A minibinder against bacterial ribose 5-phosphate isomerase B

We begin with a helical minibinder of 64 residues, lying across a strand, a loop and the neighbouring helices of bacterial ribose 5-phosphate isomerase B. All the structures and binding outcomes here are computed by a model, and none is measured in an experiment.

Here is the target: MRIIIGSDHGGFELKESIKQSLSKDMKIEFYDVGTFNSESADYPTFGSMVAQKVQRGEFERGILVCGTGIGMSIVANRFPNIRAALCHDTYTARMSREHNDSNILIIGGRVTGKDVAMEIVKVWFTSEFQGGRHQRRLEKIADIEKAICDSQSTRPAEK

And here is our starting design: QFYQEEKAQAAKADPEVQKLIRELKAAGVEDLAEKDEKLYEEFFNLAQRGGTAEEFRALLKKVQ

The predicted pose of the binder on its target:
């Protein structure tokens, strides 16, 4: 399985731990877009790159790591069809897959212990979307997104 | 596969490669993700496969 991954400096060490721990255990090939050391890095750069490549279908799923996960969540969820889930435990990781069909996992590297983070990632990869009523709710989200895009396309010129 | 991972770990241990990564970031290589996606892609491909100091140095000249 090929997974795109990125972080800012706040998530750098956890991102490296995820790659090292899980590439062997789960036979995952990580495609890492940066950052590549612990020196300051702007999270929107990596958040948008991961979200764009998942949105384009170059990768089915991605992982984003920053200090709290909040910034990465804000950036990734700006992208149509991206369902980025900030998860802090195995229950939220499982639900994000089963109920929300999340395609990007987000973890906060300053707020999540390394062992808990590894369990979050394992559960997120092994949990399956349940469809049914959850699919209908995703379709409502898509309708909302379309309505927003249509509204912006027909907005009158500045008043 | 795993050979790429081993090579990338060896590159992380090389002090000259680490210095060049710091210099590339200071020169704004990460800002190129929006401005020159291909040049940034050269950077992260080197980092993933464990590029040599010479390769990173050549990239630094392109960014500067």
């Amino acid at each position: 399985m090929r997974i795109i991954i990125g972080s800012d400096h706040g998530g750098f060490e956890l991102k490296e731990s995820i790659k090292q721990s899980l590439s062997k255990d789960m036979k995952i090939e990580f495609y890492d877009v940066g950052t590549f050391n612990s020196e300051s890095a702007d999270y929107p750069t990596f958040g948008s790159m991961v979200a764009q490549k998942v949105q384009r279908g170059e990768f089915e799923r991605g992982i984003l790591v920053c200090g709290t996960g909040i910034g990465m969540s804000i950036v990734a969820n700006r992208f149509p069809n991206i369902r980025a889930a900030l998860c802090h435990d195995t229950y939220t990781a499982r639900m994000s897959r089963e109920h929300n069909d999340s395609n990007i996992l987000i973890i906060g590297g300053r707020v999540t212990g390394k062992d808990v983070a590894m369990e979050i990632v394992k559960v997120w990869f092994t949990s399956e979307f349940q469809g049914g009523r959850h699919q209908r709710r995703l379709e409502k989200i898509a309708d909302i997104e379309k309505a927003i895009c249509d509204s912006q396309s027909t907005r009158p010129a500045e008043k | 596969q795993f050979y790429q991972e081993e090579k990338a770990q060896a590159a992380k241990a090389d002090p000259e490669v680490q210095k060049l990564i710091r210099e590339l970031k200071a020169a704004g290589v990460e800002d190129l993700a929006e401005k020159d996606e291909k040049l940034y892609e050269e950077f992260f491909n080197l980092a993933q496969r464990g590029g040599t100091a010479e390769e990173f140095r050549a990239l630094l000249k392109k960014v500067q």

The binder's fourth helix runs along the target's strand and loop, gathering F43, F44 and A47 around target F36. Its second and third helices also meet that loop, while its first reaches the target helix bearing E16 and S23. Each variant is made from, and compared with, the best design so far, which we call the parent.

1. Let's take Q48W, in the fourth helix. The glutamine rests against target Y31 and D32 and hydrogen bonds to the D32 backbone. When binding is evaluated, the mutation is predicted to hurt it badly. The model cannot place the binder with confidence, perhaps because a bulky indole cannot replace an amide against the strand.

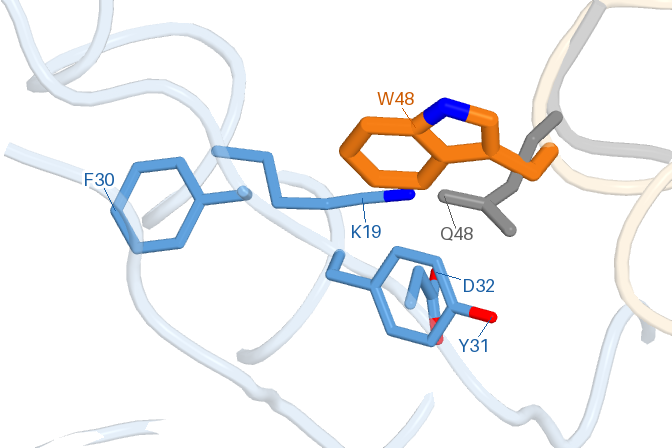
Q48W, laid onto the parent's pose near target F30, Y31 and D32, with the old side chain gray, the new one orange and target residues blue. Each close-up shows one of several predicted models, with close polar atoms joined by dashes; the description keeps to bonds found in a majority of the models.

2. K25T changes a second-helix lysine that lies against target N37 and hydrogen bonds to T35, N37 and the backbone of E39. The model expects binding to fall steeply. No reliable pose emerges, and threonine is probably too short to span this stretch of loop.

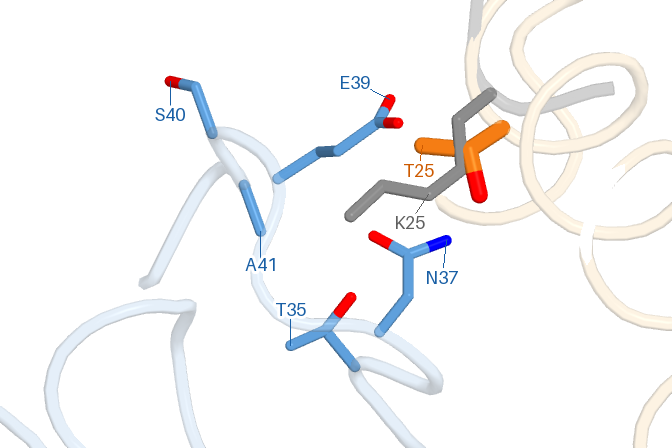
K25T beside target T35, N37 and E39.

3. A turn away, R22P replaces an arginine that leans on target E39 and forms a salt bridge with it. This variant is predicted to bind far worse, and its placement is uncertain. Proline removes the charge and also tends to disrupt helices, so we cannot blame the salt bridge alone.

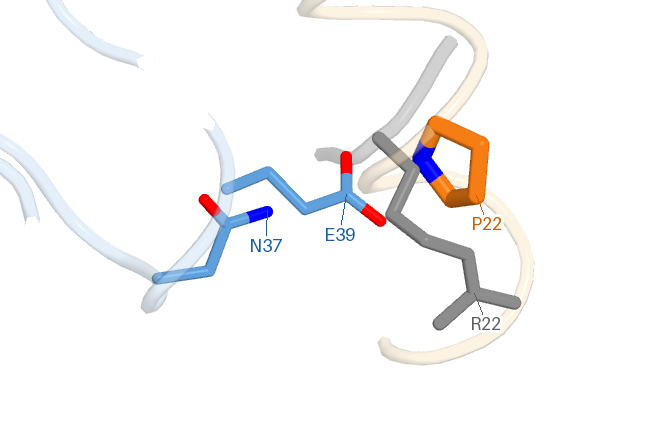
R22P, laid onto the parent's pose near target N37 and E39.

4. Now we pair E30I with F44K. E30, in the third helix, hydrogen bonds to target T35 and touches F46, while the binder's F44 sits against target Y31, V33 and F36. With both mutations, the binder is expected to hold the target far less firmly. It has no dependable pose. A charge in a hydrophobic patch and a lost hydrogen bond are both plausible causes.

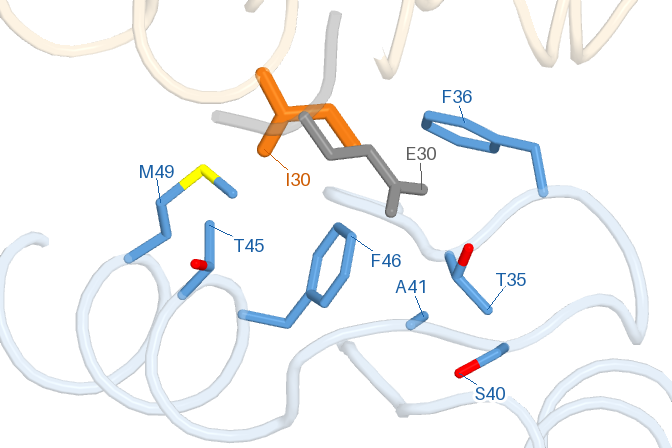
E30I among target T35, F36 and F46.

5. E41A trims a fourth-helix glutamate that only grazes target K53. In the computed evaluation, this hurts binding greatly. The model finds no convincing placement, and so faint an original contact does not explain the loss.

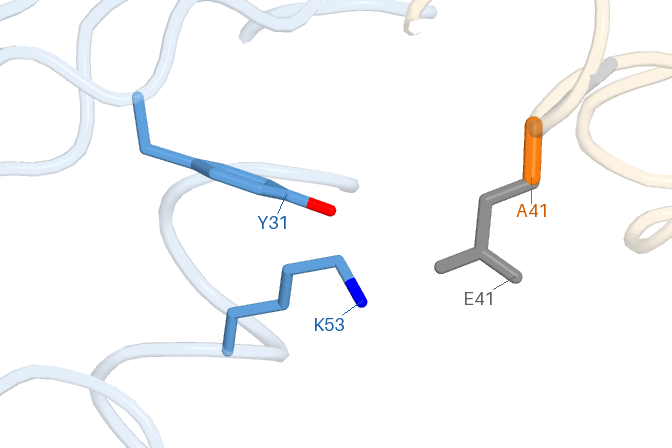
E41A, laid onto the parent's pose near target Y31 and K53.

6. F44V puts a small branched side chain where the ring meets target Y31, V33 and F36. The model expects binding to rise sharply, and this variant becomes the parent. Valine keeps the same partners, and the binder's I21 now reaches target N37. A smaller hydrophobic group may let the binder settle closer to the loop.

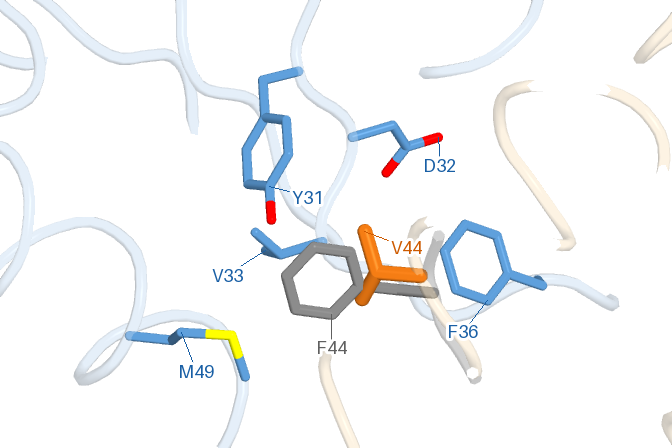
F44V with target Y31, V33 and F36.

7. Q48N shortens the amide side chain that, in this parent, hydrogen bonds to the backbone of target D32. The variant is predicted to bind far worse. The binder adopts a different pose, with N48 hydrogen bonding to target S73 and the L86 backbone and resting on A85 and L86. In this setting, the shorter side chain may be unable to secure the original arrangement.

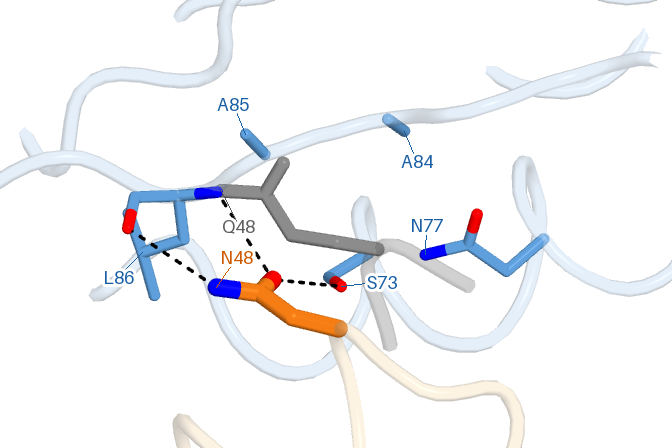
Q48N near target S73, A85 and L86, with the parent laid onto the variant's pose.

8. Next come K12M and E41I together. K12, in the first helix, forms a salt bridge with target E16 but sits near the like charge of K19. The binder's E41 now pairs with target K53. With these mutations, the binder is predicted to hold the target more firmly, so we carry both forward. M12 lies against target F36, I41 brushes target Y31, and K25 gains packing against target E39. Exchanging a mixed electrostatic contact for a hydrophobic one may help, though neither mutation is tested alone.

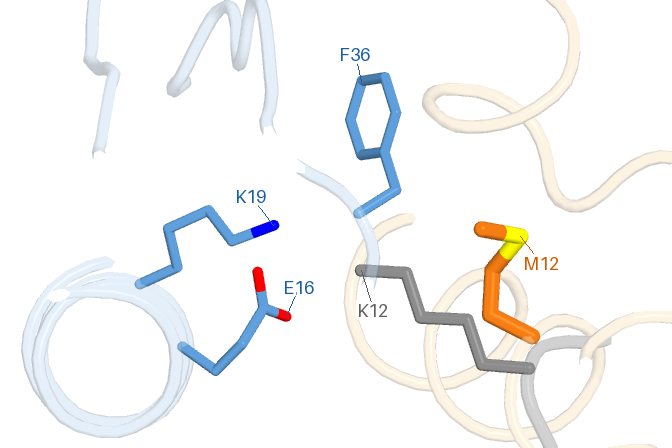
K12M with target E16, K19 and F36.

9. R22L and F43L put leucines in place of the arginine against target E39 and the phenylalanine against target F36. Evaluated together, they are predicted to hurt binding. Each leucine keeps its predecessor's partner. The binder's Q18 gains a hydrogen bond to the target F36 backbone, and Y40 meets target V33, but I21 leaves target N37 and Q48 loses its bond to target D32. The interface seems to shift unfavourably, and either mutation could be responsible.

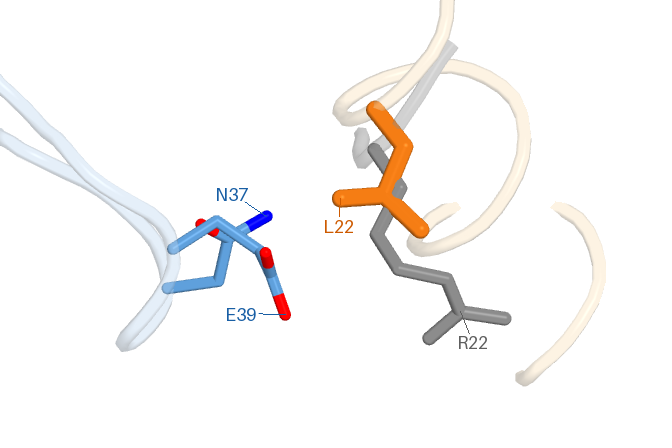
R22L beside target N37 and E39.

10. Consider E5Q with E30S. E5, in the first helix, pairs with target K19, touches S23 and lies near the like charge of E16. The binder's E30 links target T35 and F46. For this pair, the model expects binding to fall a long way. It offers no trustworthy pose. Losing the salt bridge, the reach of E30, or both could account for that.

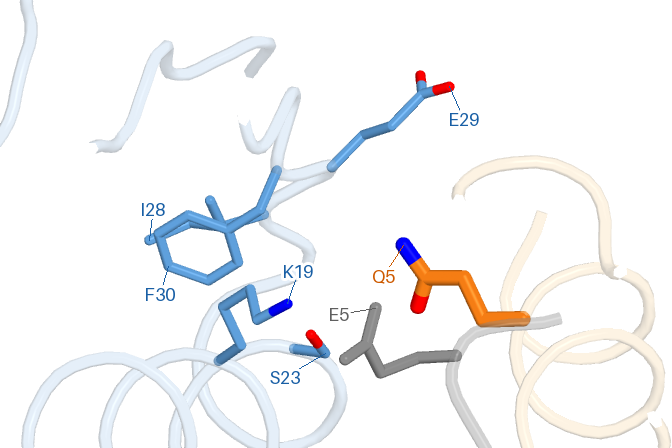
E5Q near target K19, S23 and F30.

11. F43V replaces the fourth-helix ring that rests on target F36. The variant is predicted to bind much worse, with no well-defined placement. Valine probably cannot fill the space beside that target ring. Notice that the same substitution is favoured next door, at binder position 44.

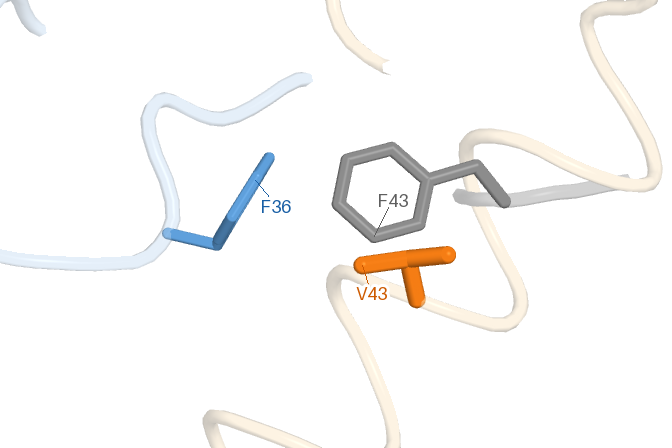
F43V beside target F36.

12. Here we combine F2T and Q18F. F2, in the first helix, lies along target K24, and Q18, in the second, skims target F36 and N37. With both mutations, the modelled binder holds the target less firmly. T2 scarcely reaches target K24 and F18 finds no lasting partner, although R22 gains a salt bridge to target E39. The pair seems to remove a useful ring and add an idle one.

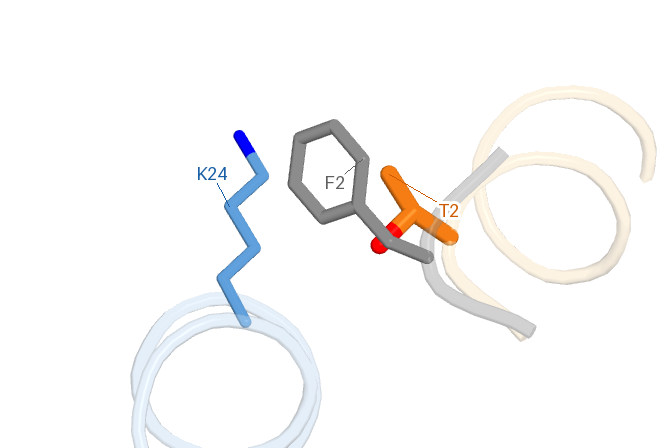
F2T beside target K24.

13. A10Y and I21Y introduce tyrosines in the first and second helices. A10 has no consistent target contact, while I21 sits against target F36 and N37. The evaluation predicts that they hurt binding severely. Y10 stays unengaged. Y21 keeps the isoleucine's partners and hydrogen bonds to target T35 and the F36 backbone, and the binder's Q18 and K25 add bonds to the loop. Yet V44 loses its packing against target F36, as does K25 against target E39. Perhaps that packing matters more than the added bonds.

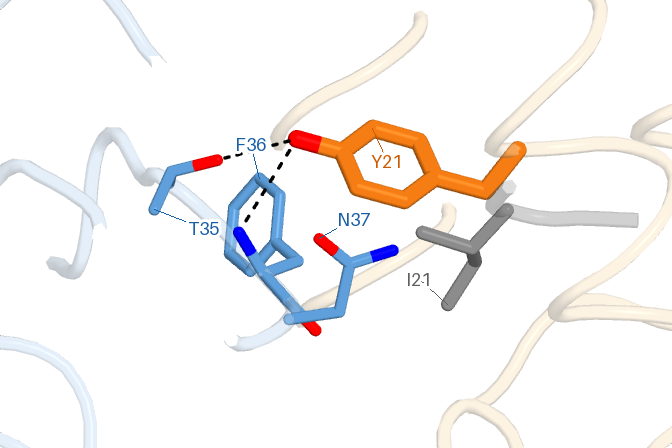
I21Y with target T35, F36 and N37.

14. Q48V removes an amide that now hydrogen bonds to the backbones of target F30 and D32 and lies against Y31. The model expects binding to drop sharply, and it cannot settle on a pose. The likely reason is that valine's side chain has no way to hydrogen bond with the strand.

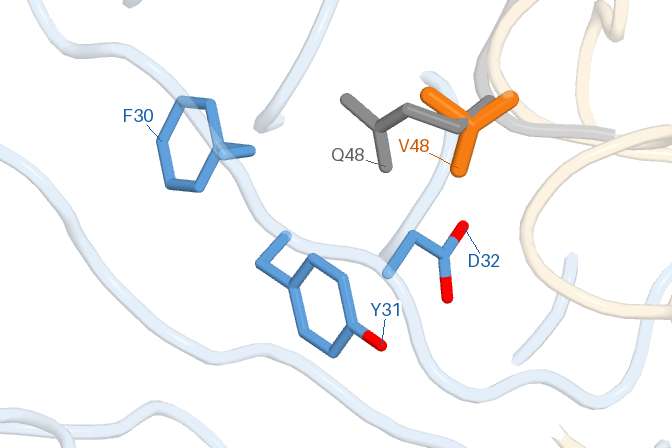
Q48V, laid onto the parent's pose near target F30, Y31 and D32.

15. Q48N shortens that same glutamine against target F30, Y31 and D32, this time in a parent carrying M12 and I41. The variant is predicted to bind better, and it becomes the parent. N48 keeps the backbone bond to target D32 and nestles against that residue. In the first helix, F2 gains contact with target Q20, and Q9 hydrogen bonds to target E16. Compare variant 7, where this mutation goes the other way. M12 and I41 may steady the pose enough for a shorter amide to draw the binder in.

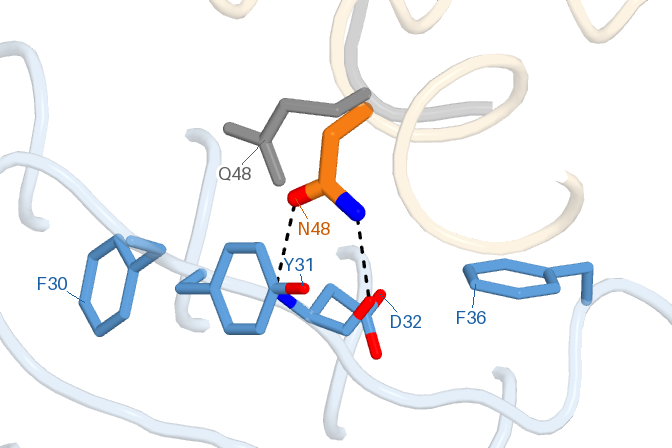
Q48N with target F30, Y31, D32 and F36.

16. E30Y exchanges the glutamate that bonds to target T35 and touches F46 for an aromatic residue. With it, the binder is expected to hold the target about as firmly, so the parent stays. Tyrosine preserves both interactions, lies against target T35 and bonds to the F36 backbone. Elsewhere, the binder's Q18 gains bonds to the loop, K25 trades its bond to target T35 for a salt bridge with E39, and the binder's I21 loses its loop packing. Negative charge appears dispensable at position 30.

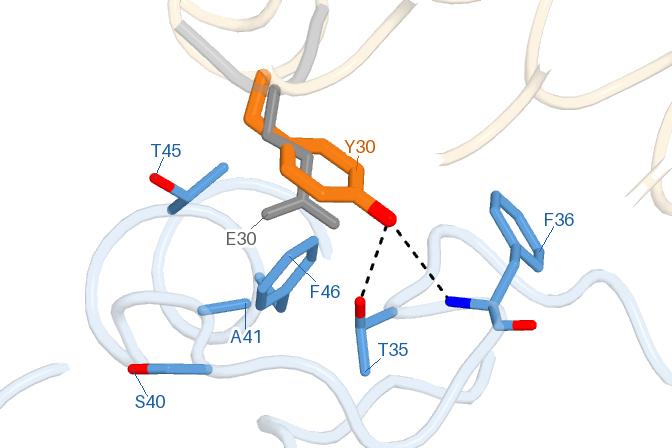
E30Y among target T35, F36 and F46.

17. Q9E puts a charge on the first-helix residue that hydrogen bonds to the side chain and backbone of target E16. On evaluation, it is predicted to hurt binding. E9 only brushes target Q20, and the binder's F2 comes away from target Q20 and S23. Repulsion from target E16 probably displaces this helix.

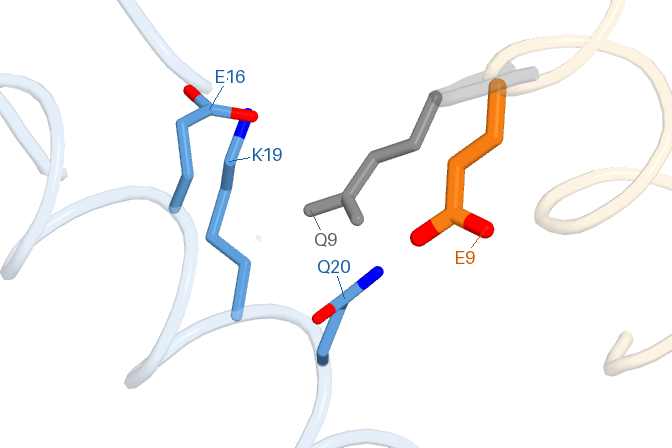
Q9E near target E16, K19 and Q20.

18. E30S, now on its own, puts serine in place of the glutamate touching target T35 and F46. The model expects binding to fall heavily. S30 makes no stable target contact, and the binder's F2 loses target Q20 and S23. Serine can hydrogen bond, but apparently cannot reach far enough. This mutation could be sufficient to explain variant 10.

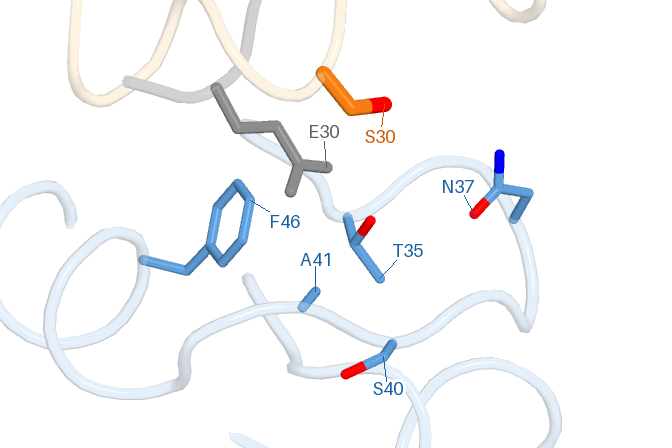
E30S near target T35, N37 and F46.

19. E30T places a branched, hydroxyl-bearing side chain at that same contact with target T35 and F46. The variant is predicted to bind far worse, and its pose is unresolved. With glutamate and tyrosine tolerated, but neither serine nor threonine, length looks like the deciding property.

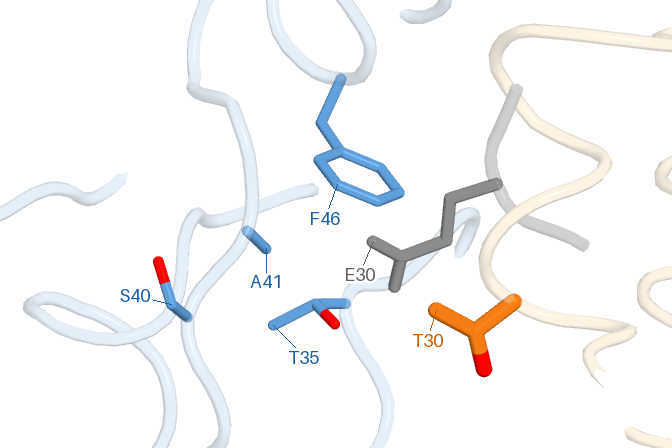
E30T near target T35, S40 and F46.

The best design overall is therefore variant 15, which carries K12M, E41I, F44V and Q48N. It is predicted to bind far better than the start, and the model is confident of its interface.

Here is its sequence: QFYQEEKAQAAMADPEVQKLIRELKAAGVEDLAEKDEKLYIEFVNLANRGGTAEEFRALLKKVQ

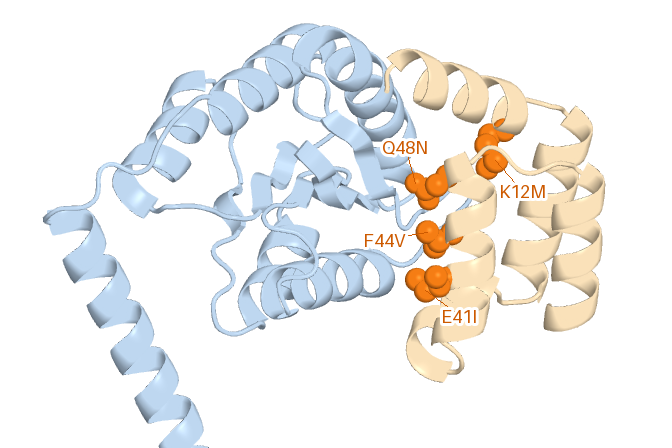
The whole final complex, with the target pale blue, the binder pale orange and the side chains that differ from the start as orange spheres.

So what does this target want? The predictions favour a hydrophobic surround for target F36, supplied by the binder's M12, I21, F43, V44 and A47, with a ring at 43 and the smaller valine at 44. Against the backbone of target D32, they favour an amide at binder position 48, asparagine being preferred only with M12 and I41 present.

Along the target's loop, they favour long side chains that can hydrogen bond: lysine at binder position 25, and glutamate or tyrosine at 30. Facing target E16, they prefer neutral glutamine to glutamate at binder position 9.

In the binder, the predictions argue against short residues at 25 and 30, proline at 22, alanine at 41, valine at 43, and tryptophan or valine at 48. Lysine at 44 and tyrosine at 21 also look risky, though we see each only alongside another mutation.